# Antibody mutations against a bacterial PH domain-containing protein

The target is a bacterial PH domain-containing protein, possibly a single domain of it. The site spans strands, loops and a helix, mixing charged and hydrophobic side chains.

Target sequence: MSKQSRFLCIGGFLNGSAVKDQGDSFICVENGKQVSYHKKEIFHQDSWHQDYYVCETTTEQQARNWVYDIRTD

Starting antibody Fv: VH: EVQLVESGAEVKKPGSSVKVSCKASGYTFRKYNIHWVRQAPGQGLEWMGGIIPIFGRTYYAQKFQGRVTITADESTSTAYMELSSLRSEDTAVYYCARSKIEEFTEMDVWGQGTTVTVSS VL: QSALTQPASVSGSLGQSVTISCTGTSSDPLVYNLFSWYQQHPGKAPNLMIYEDKRASGVSNRFSGSKSGNTASLTISGLQAEDEADYYCSSEAAPFTLVFGGGTKLTVL

A model of the two together, with the target as the first chain:
Amino acid sequence: MSKQSRFLCIGGFLNGSAVKDQGDSFICVENGKQVSYHKKEIFHQDSWHQDYYVCETTTEQQARNWVYDIRTD
Amino acid sequence: EVQLVESGAEVKKPGSSVKVSCKASGYTFRKYNIHWVRQAPGQGLEWMGGIIPIFGRTYYAQKFQGRVTITADESTSTAYMELSSLRSEDTAVYYCARSKIEEFTEMDVWGQGTTVTVSS
Amino acid sequence: QSALTQPASVSGSLGQSVTISCTGTSSDPLVYNLFSWYQQHPGKAPNLMIYEDKRASGVSNRFSGSKSGNTASLTISGLQAEDEADYYCSSEAAPFTLVFGGGTKLTVL
Repeated sequence: MSKQSRFLCIGGFLNGSAVKDQGDSFICVENGKQVSYHKKEIFHQDSWHQDYYVCETTTEQQARNWVYDIRTD
Repeated sequence: EVQLVESGAEVKKPGSSVKVSCKASGYTFRKYNIHWVRQAPGQGLEWMGGIIPIFGRTYYAQKFQGRVTITADESTSTAYMELSSLRSEDTAVYYCARSKIEEFTEMDVWGQGTTVTVSS
Repeated sequence: QSALTQPASVSGSLGQSVTISCTGTSSDPLVYNLFSWYQQHPGKAPNLMIYEDKRASGVSNRFSGSKSGNTASLTISGLQAEDEADYYCSSEAAPFTLVFGGGTKLTVL
């Protein structure tokens, strides 16, 4: 069984940070403001997919573009 | 072969600045963190900060905030660390080290170290 | 003042086992959750030994890492003379903020 142990954060203050499993979502406080990150499955072209924590202010397309840039070559 | 090669030793006067380079080879430079870690004579390792070139993002230990500037030049695969307002206690060996984005604390390749001596 | 506490020194006899601890000051699940261990011989750069429970390439299976809460442990079995060195742990103290423990000098008796 392959279980993902680290999850990259996309967008916001934690952009590019890797965290352990925080469940479906977690809240990060930045400059006194709460910002949520939500676990989302993002599919890479080669039928490979992983879960990521996506900032509430990051669009689905931005997250897909982010993953493509990081995971492709 | 993955390598990080640092610039040569420096002797500096108090109040001046030093800029150490770290040239990377053998891997995709922009996709790895570069950390800067120093070690004063007889002392432990002290993390100063780092850069994630792909995001253009720098991070600094609170102790060095305002005195250290970390940059990277992707075209030459080189990271730089500049420490200003030097004092005698800044005498140390300065290392660069890389880590993968998702493995922030896994510094798997280190430079050879650059000795910086600050003396009056 | 290190946020990661290590014993200043440990010792063990040839062929025996020693364990070096590394304890973070916070139980926040986003802090001190991923640890790495480095070996440093005099005059040399640090060398990655363990990341979490995985050995770095080329590292003897005599070295193992484990973690319980905010405390990581490096265990060296079958002690050999060349294991005599300084050992440092490292972890994240906050997002994008790395810290080292104060270091542990291992003496092989």

All structures and binding effects described here come from computation, not measurement.

Binder residues carry HC (heavy chain) or LC (light chain), and unlabelled residues belong to the target. Numbering is sequential along each chain. Each round mutates the working design, the best so far.

## LC N33E and P95L

How do LC N33E and P95L affect the bound state? Its predicted stability is about the same, so neither is kept.

LC Glu33 adds a salt bridge to Lys20, where asparagine only packs. However, LC Leu95 merely grazes Phe13 and Leu14, which proline rests against, and LC Leu30 leaves Val19. Gains and losses may cancel.

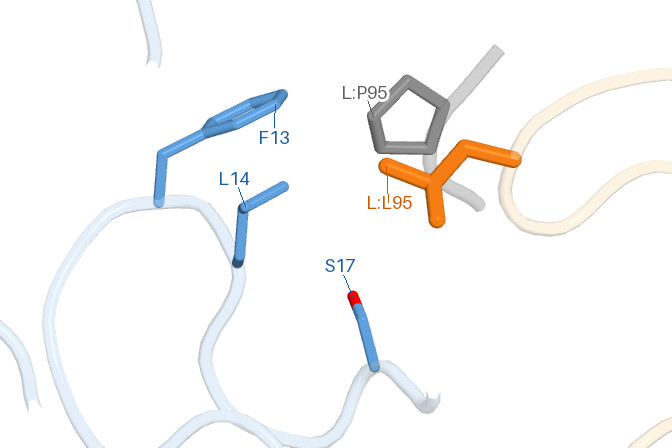
LC P95L near Phe13, Leu14 and Ser17, with the old side chain gray, the new orange and target residues blue. Throughout, dashed lines are the polar contacts of just the one model drawn; only those that persist from model to model count as bonds in the text.

## LC L34P, Y51G and F96Y

Do LC L34P, Y51G and F96Y improve on the working design? Yes, predicted binding improves, and all three carry forward.

LC Tyr96 trades Leu14 packing for a hydrogen bond to the Asn15 backbone. LC Pro34 gives up packing against Arg6 and Lys20, and LC Gly51 loses a faint Arg6 contact. Meanwhile, the backbones of LC Pro29 and LC Leu30 gain hydrogen bonds to Gln22 and Lys20. Smaller side chains may let CDR-L1 settle closer.

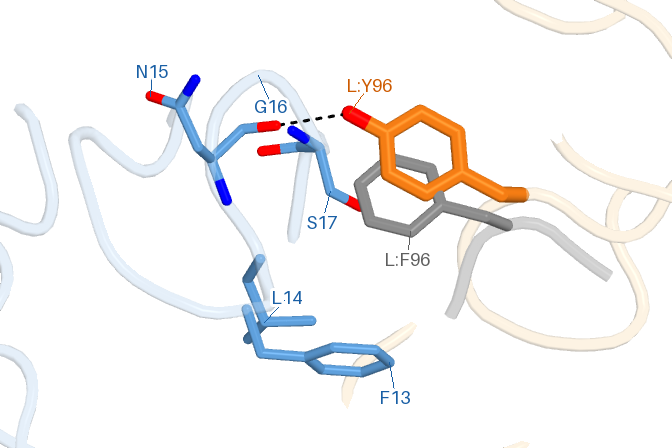
LC F96Y beside the target segment from Phe13 to Ser17.

## HC F55Y and LC L30I

Is the binder worse after HC F55Y and LC L30I? Yes, it is predicted to bind worse, and both are dropped.

HC Tyr55 hydrogen-bonds to Trp66 but loses phenylalanine's packing against Gly16 and Ile70. LC Ile30 keeps leucine's contacts, suggesting that the cost lies in bringing a hydroxyl into a hydrophobic patch.

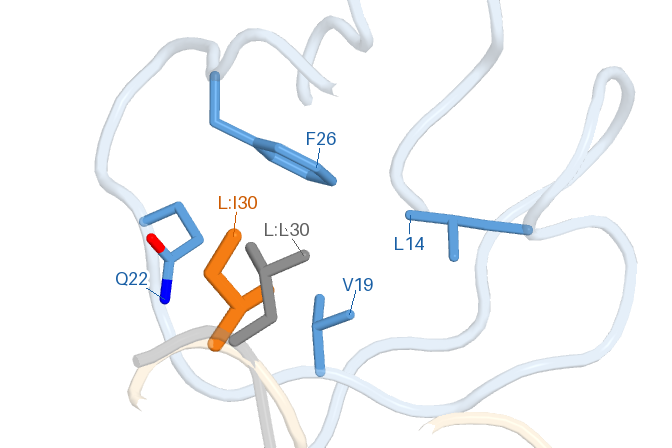
LC L30I near Val19, Gln22 and Phe26.

## HC R30N, HC R57N and LC P34Q

What do HC R30N, HC R57N and LC P34Q do to the bound state? It is greatly destabilised in the prediction, so none stays.

HC Arg30 pairs with Asp69, HC Arg57 bonds to the Phe13 backbone, and LC Pro34 grazes Arg6. Short, neutral asparagines probably cannot replace those arginines, but the variant has no reliable pose to check.

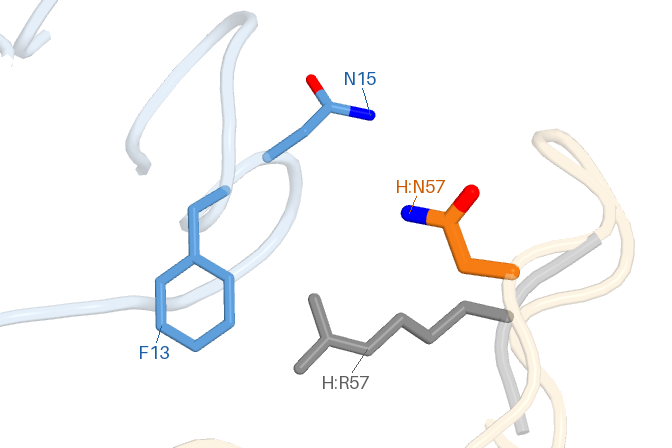
HC R57N near Phe13 and Asn15.

## HC K31R and E103W

Does binding improve with HC K31R and E103W? No, predicted binding is on a par, and the working design stands.

HC Arg31 keeps lysine's hydrogen bond to the Asp69 backbone and shifts another from Thr72 to Arg71. HC Trp103 lies against Arg6, which glutamate hardly reaches, without evident net benefit.

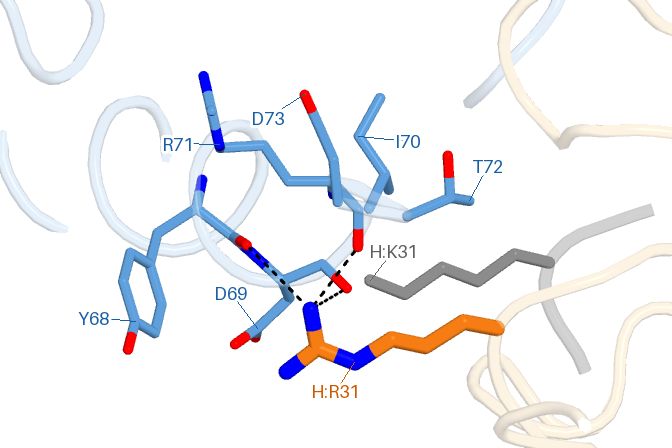
HC K31R beside the target segment from Tyr68 to Asp73.

## HC I101L and LC L30M

Do HC I101L and LC L30M make a poorer binder? Yes, modelled binding is weaker, so both are discarded.

HC Leu101 preserves the Ile70 contact. LC Met30 still meets Gln22 but loses Val19, Phe26 and the backbone bond to Lys20, while LC Pro29 loses its bond to Gln22. Branched leucine may seat this loop better than flexible methionine.

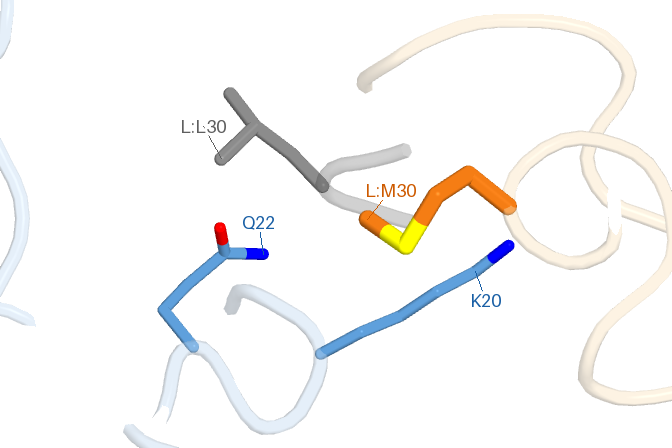
LC L30M near Lys20 and Gln22, with the old binder laid onto the new pose.

## HC I101Y, HC E102F and LC V31E

How does the bound state respond to HC I101Y, HC E102F and LC V31E? It is predicted to be much less stable, and none is kept.

Beforehand, HC Ile101 touches Ile70, the HC Glu102 backbone bonds to Arg6, and LC Val31 skims Lys20. Two added rings may crowd CDR-H3, although the new pose is unresolved.

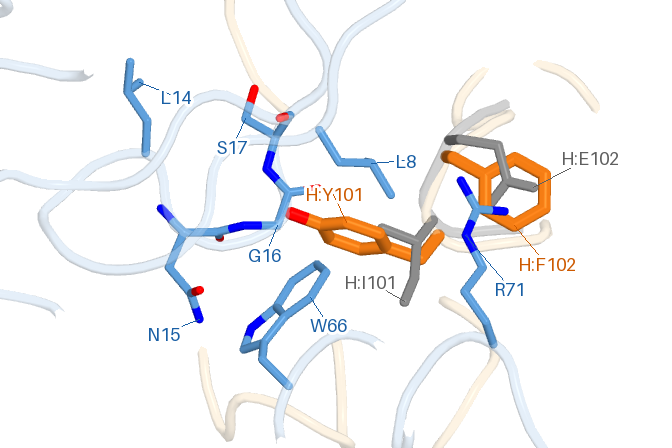
HC E102F and I101Y near Leu8, Trp66 and Arg71, laid onto the earlier design's pose.

## LC P29D, L30I and Y32R

Does the LC P29D, L30I and Y32R version bind better? No, predicted binding declines sharply, so it is set aside.

No dependable pose emerges. Replacing LC Pro29 may loosen the backbone that bonds to Gln22, and arginine brings positive charge where LC Tyr32 meets Arg6 and Lys20. LC Ile30, which earlier preserves leucine's contacts, seems a less likely cause.

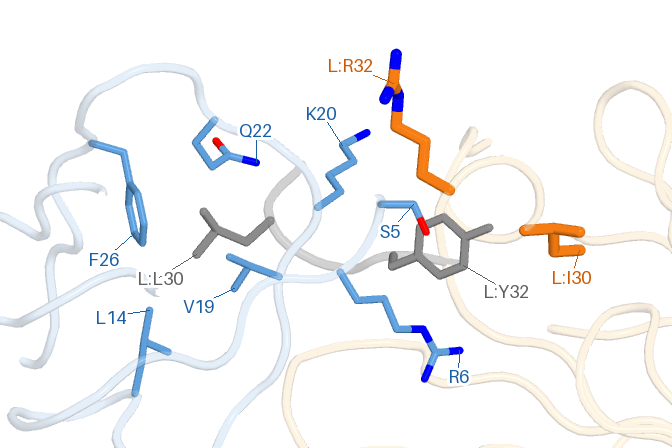
LC L30I and Y32R near Arg6, Val19 and Lys20, laid onto the earlier design's pose.

## HC R57Y and LC Y96F

Is binding worse after HC R57Y and LC Y96F? No, it is computed to be about the same, and the working design stays.

HC Tyr57 exchanges the Phe13 backbone bond for packing against Asn15. LC Phe96 loses the Asn15 bond but still covers Gly16 and Ser17. Neither hydrogen bond appears essential.

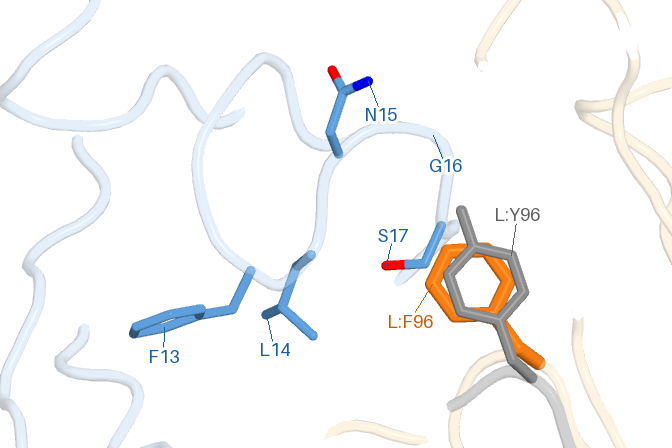
LC Y96F near Asn15, Gly16 and Ser17.

## HC E102D, HC E103I and LC V31A

What is the impact of HC E102D, HC E103I and LC V31A? The modelled bound state is destabilised, so all are dropped.

HC Asp102 loses the backbone bond to Arg6, instead bonding to Gln50 and Tyr52 and pairing with Arg71. HC Ile103 grazes Trp48 and Arg71 rather than Arg6. LC Ala31 loses a faint Lys20 contact, and LC Pro29 releases Gln22. The new bonds may come at the expense of overall fit.

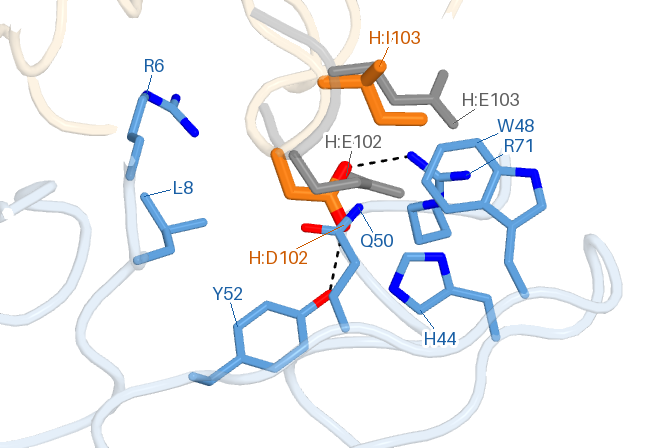
HC E102D and E103I near Arg6, Gln50, Tyr52 and Arg71, with the old binder laid onto the new pose.

## HC K31L, I54R and I101M

Do HC K31L, I54R and I101M strengthen binding? No, predicted binding falls steeply, and none carries forward.

Leucine cannot reproduce the side-chain hydrogen bonds from HC Lys31 to the Asp69 and Thr72 backbones. Both isoleucines lie against Ile70, so replacing them may disturb the same region. The new contacts are uncertain.

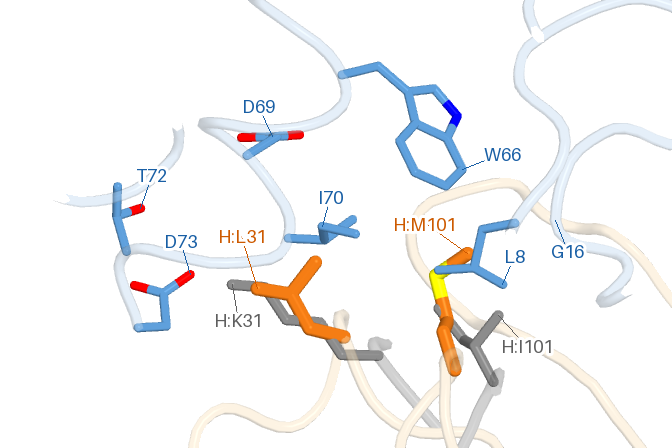
HC K31L and I101M near Asp69, Ile70 and Thr72.

## HC K31L, HC R57W and LC P34W

Is this a worse binder with HC K31L, HC R57W and LC P34W? Yes, it is predicted to be far worse and is discarded.

Side chains that bond to the Asp69, Thr72 and Phe13 backbones are removed, and a bulky ring replaces the proline near Arg6. Lost bonds or crowding could be responsible, but no trustworthy pose separates them.

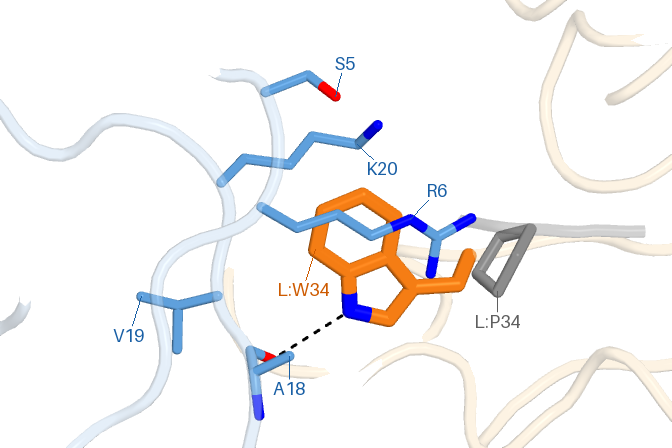
LC P34W near Arg6, Val19 and Lys20.

## HC R57T and LC Y96F

How do HC R57T and LC Y96F change the bound state? It is predicted to be stabilised, and both join the working design.

HC Thr57 gives up the Phe13 bond and makes no lasting contact. LC Phe96 trades the Asn15 bond for Leu14 packing. The HC R57Y round also includes LC Y96F, so threonine accounts for the advantage over that variant, perhaps by leaving its neighbours more room.

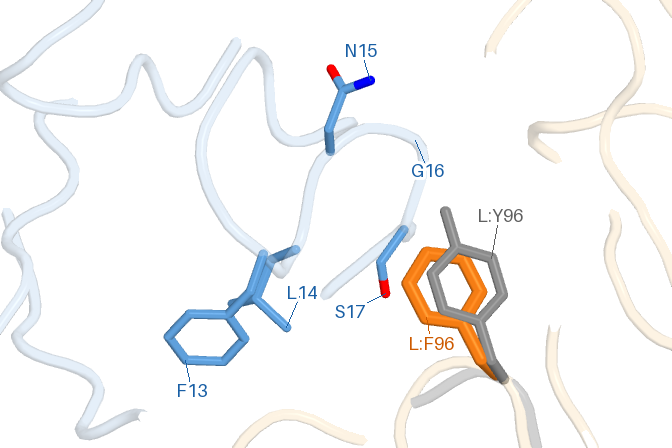
LC Y96F near Leu14, Gly16 and Ser17.

## HC K31Y and E102Y

Is binding better with HC K31Y and E102Y? No, a large decline is predicted, so neither is kept.

In the working design, HC Lys31 bonds to the Asp69 backbone and HC Glu102 rests on Leu8. Rigid rings may fit poorly in place of these flexible, charged side chains, though the variant cannot be placed with confidence.

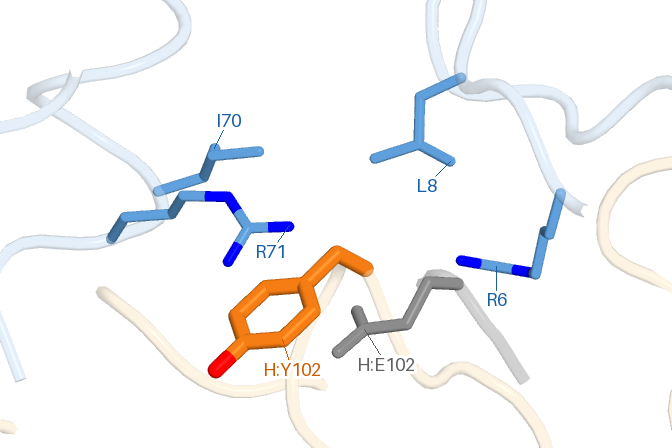
HC E102Y near Arg6, Leu8 and Arg71.

## LC Y32E and P34L

Is the binder weaker after LC Y32E and P34L? No, it is expected to bind better, and both are adopted.

LC Glu32 lies against Arg6 and Lys20, whereas tyrosine meets Ser5 and Lys20. Its negative charge plausibly suits this basic patch. LC Leu34 restores Arg6 packing that proline lacks. Elsewhere, HC Lys31 gains a salt bridge to Asp73, and HC Ile52 and HC Phe55 reach Gly16.

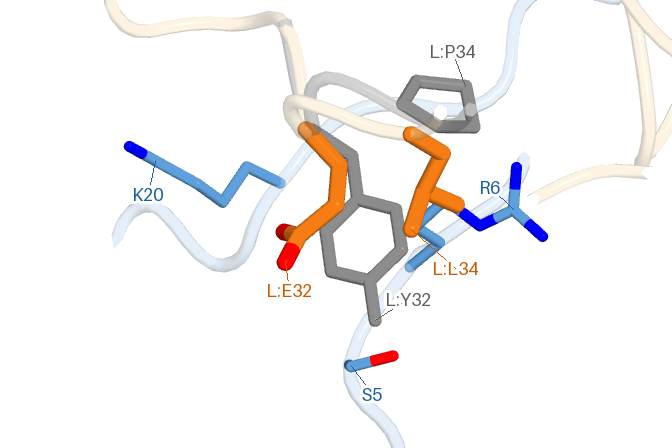
LC Y32E and P34L near Ser5, Arg6 and Lys20.

## LC L34A and K54T

What effect do LC L34A and K54T have on the bound state? It is essentially unaltered in the prediction, so neither is retained.

LC Ala34 only brushes Arg6, and LC position 54 has no lasting contact either way. Leucine's packing against Arg6 therefore seems dispensable.

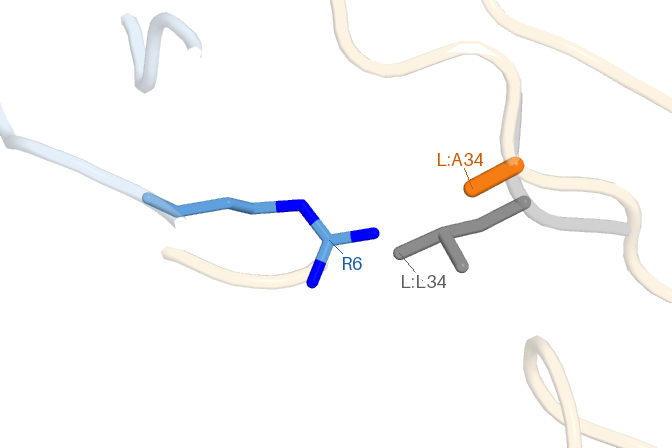
LC L34A beside Arg6.

## HC K31G and LC F96L

Do HC K31G and LC F96L improve binding? No, computed binding declines, and both are dropped.

HC Gly31 loses lysine's backbone bonds, Ile70 packing and Asp73 salt bridge. LC Leu96 keeps Ser17 but leaves Leu14 and Gly16. New contacts, including a salt bridge from LC Glu32 to Arg6, apparently do not compensate.

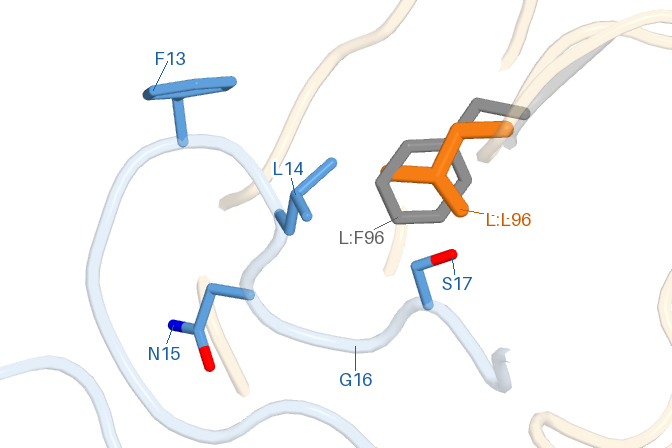
LC F96L near Leu14, Gly16 and Ser17.

## What this target wants from a binder

Best design overall: VH: EVQLVESGAEVKKPGSSVKVSCKASGYTFRKYNIHWVRQAPGQGLEWMGGIIPIFGTTYYAQKFQGRVTITADESTSTAYMELSSLRSEDTAVYYCARSKIEEFTEMDVWGQGTTVTVSS VL: QSALTQPASVSGSLGQSVTISCTGTSSDPLVENLFSWYQQHPGKAPNLMIGEDKRASGVSNRFSGSKSGNTASLTISGLQAEDEADYYCSSEAAPFTLVFGGGTKLTVL

It differs from the start by HC R57T, LC Y32E and LC Y51G, none tested alone. It is predicted to bind far better, with moderate confidence in the modelled interface.

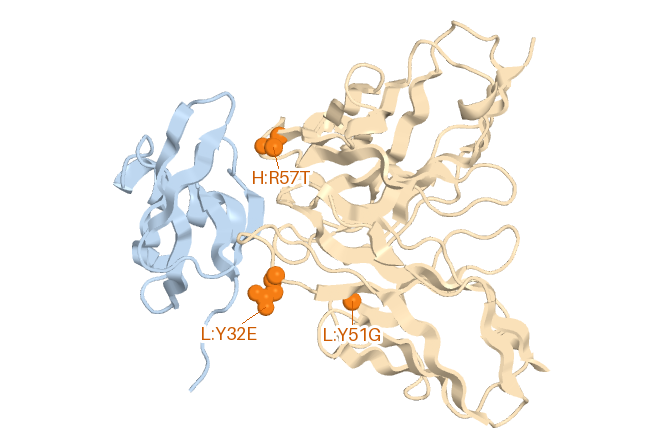
The final complex, with the target pale blue, the binder pale orange and side chains that differ from the start as orange spheres.

Around the target's helix, the predictions favor a long, positive hydrogen-bond donor at HC position 31, with hydrophobic HC Ile54 and HC Phe55 against Ile70. They favor keeping HC Ile101 and HC Glu102 against Leu8, the glutamate also pairing with Arg71.

In the light chain, they favor LC Pro29 and LC Leu30 for backbone bonds to Gln22 and Lys20, an aromatic ring at LC position 96 over Gly16 and Ser17, and acidic LC Glu32 and LC Glu52 near Arg6. Small residues suit HC position 57 and LC position 51.

Because the mutations come in groups, the cautions are inferences: avoid removing the positive charge at HC position 31, placing rings at HC position 102, or facing Arg6 and Lys20 with more positive charge.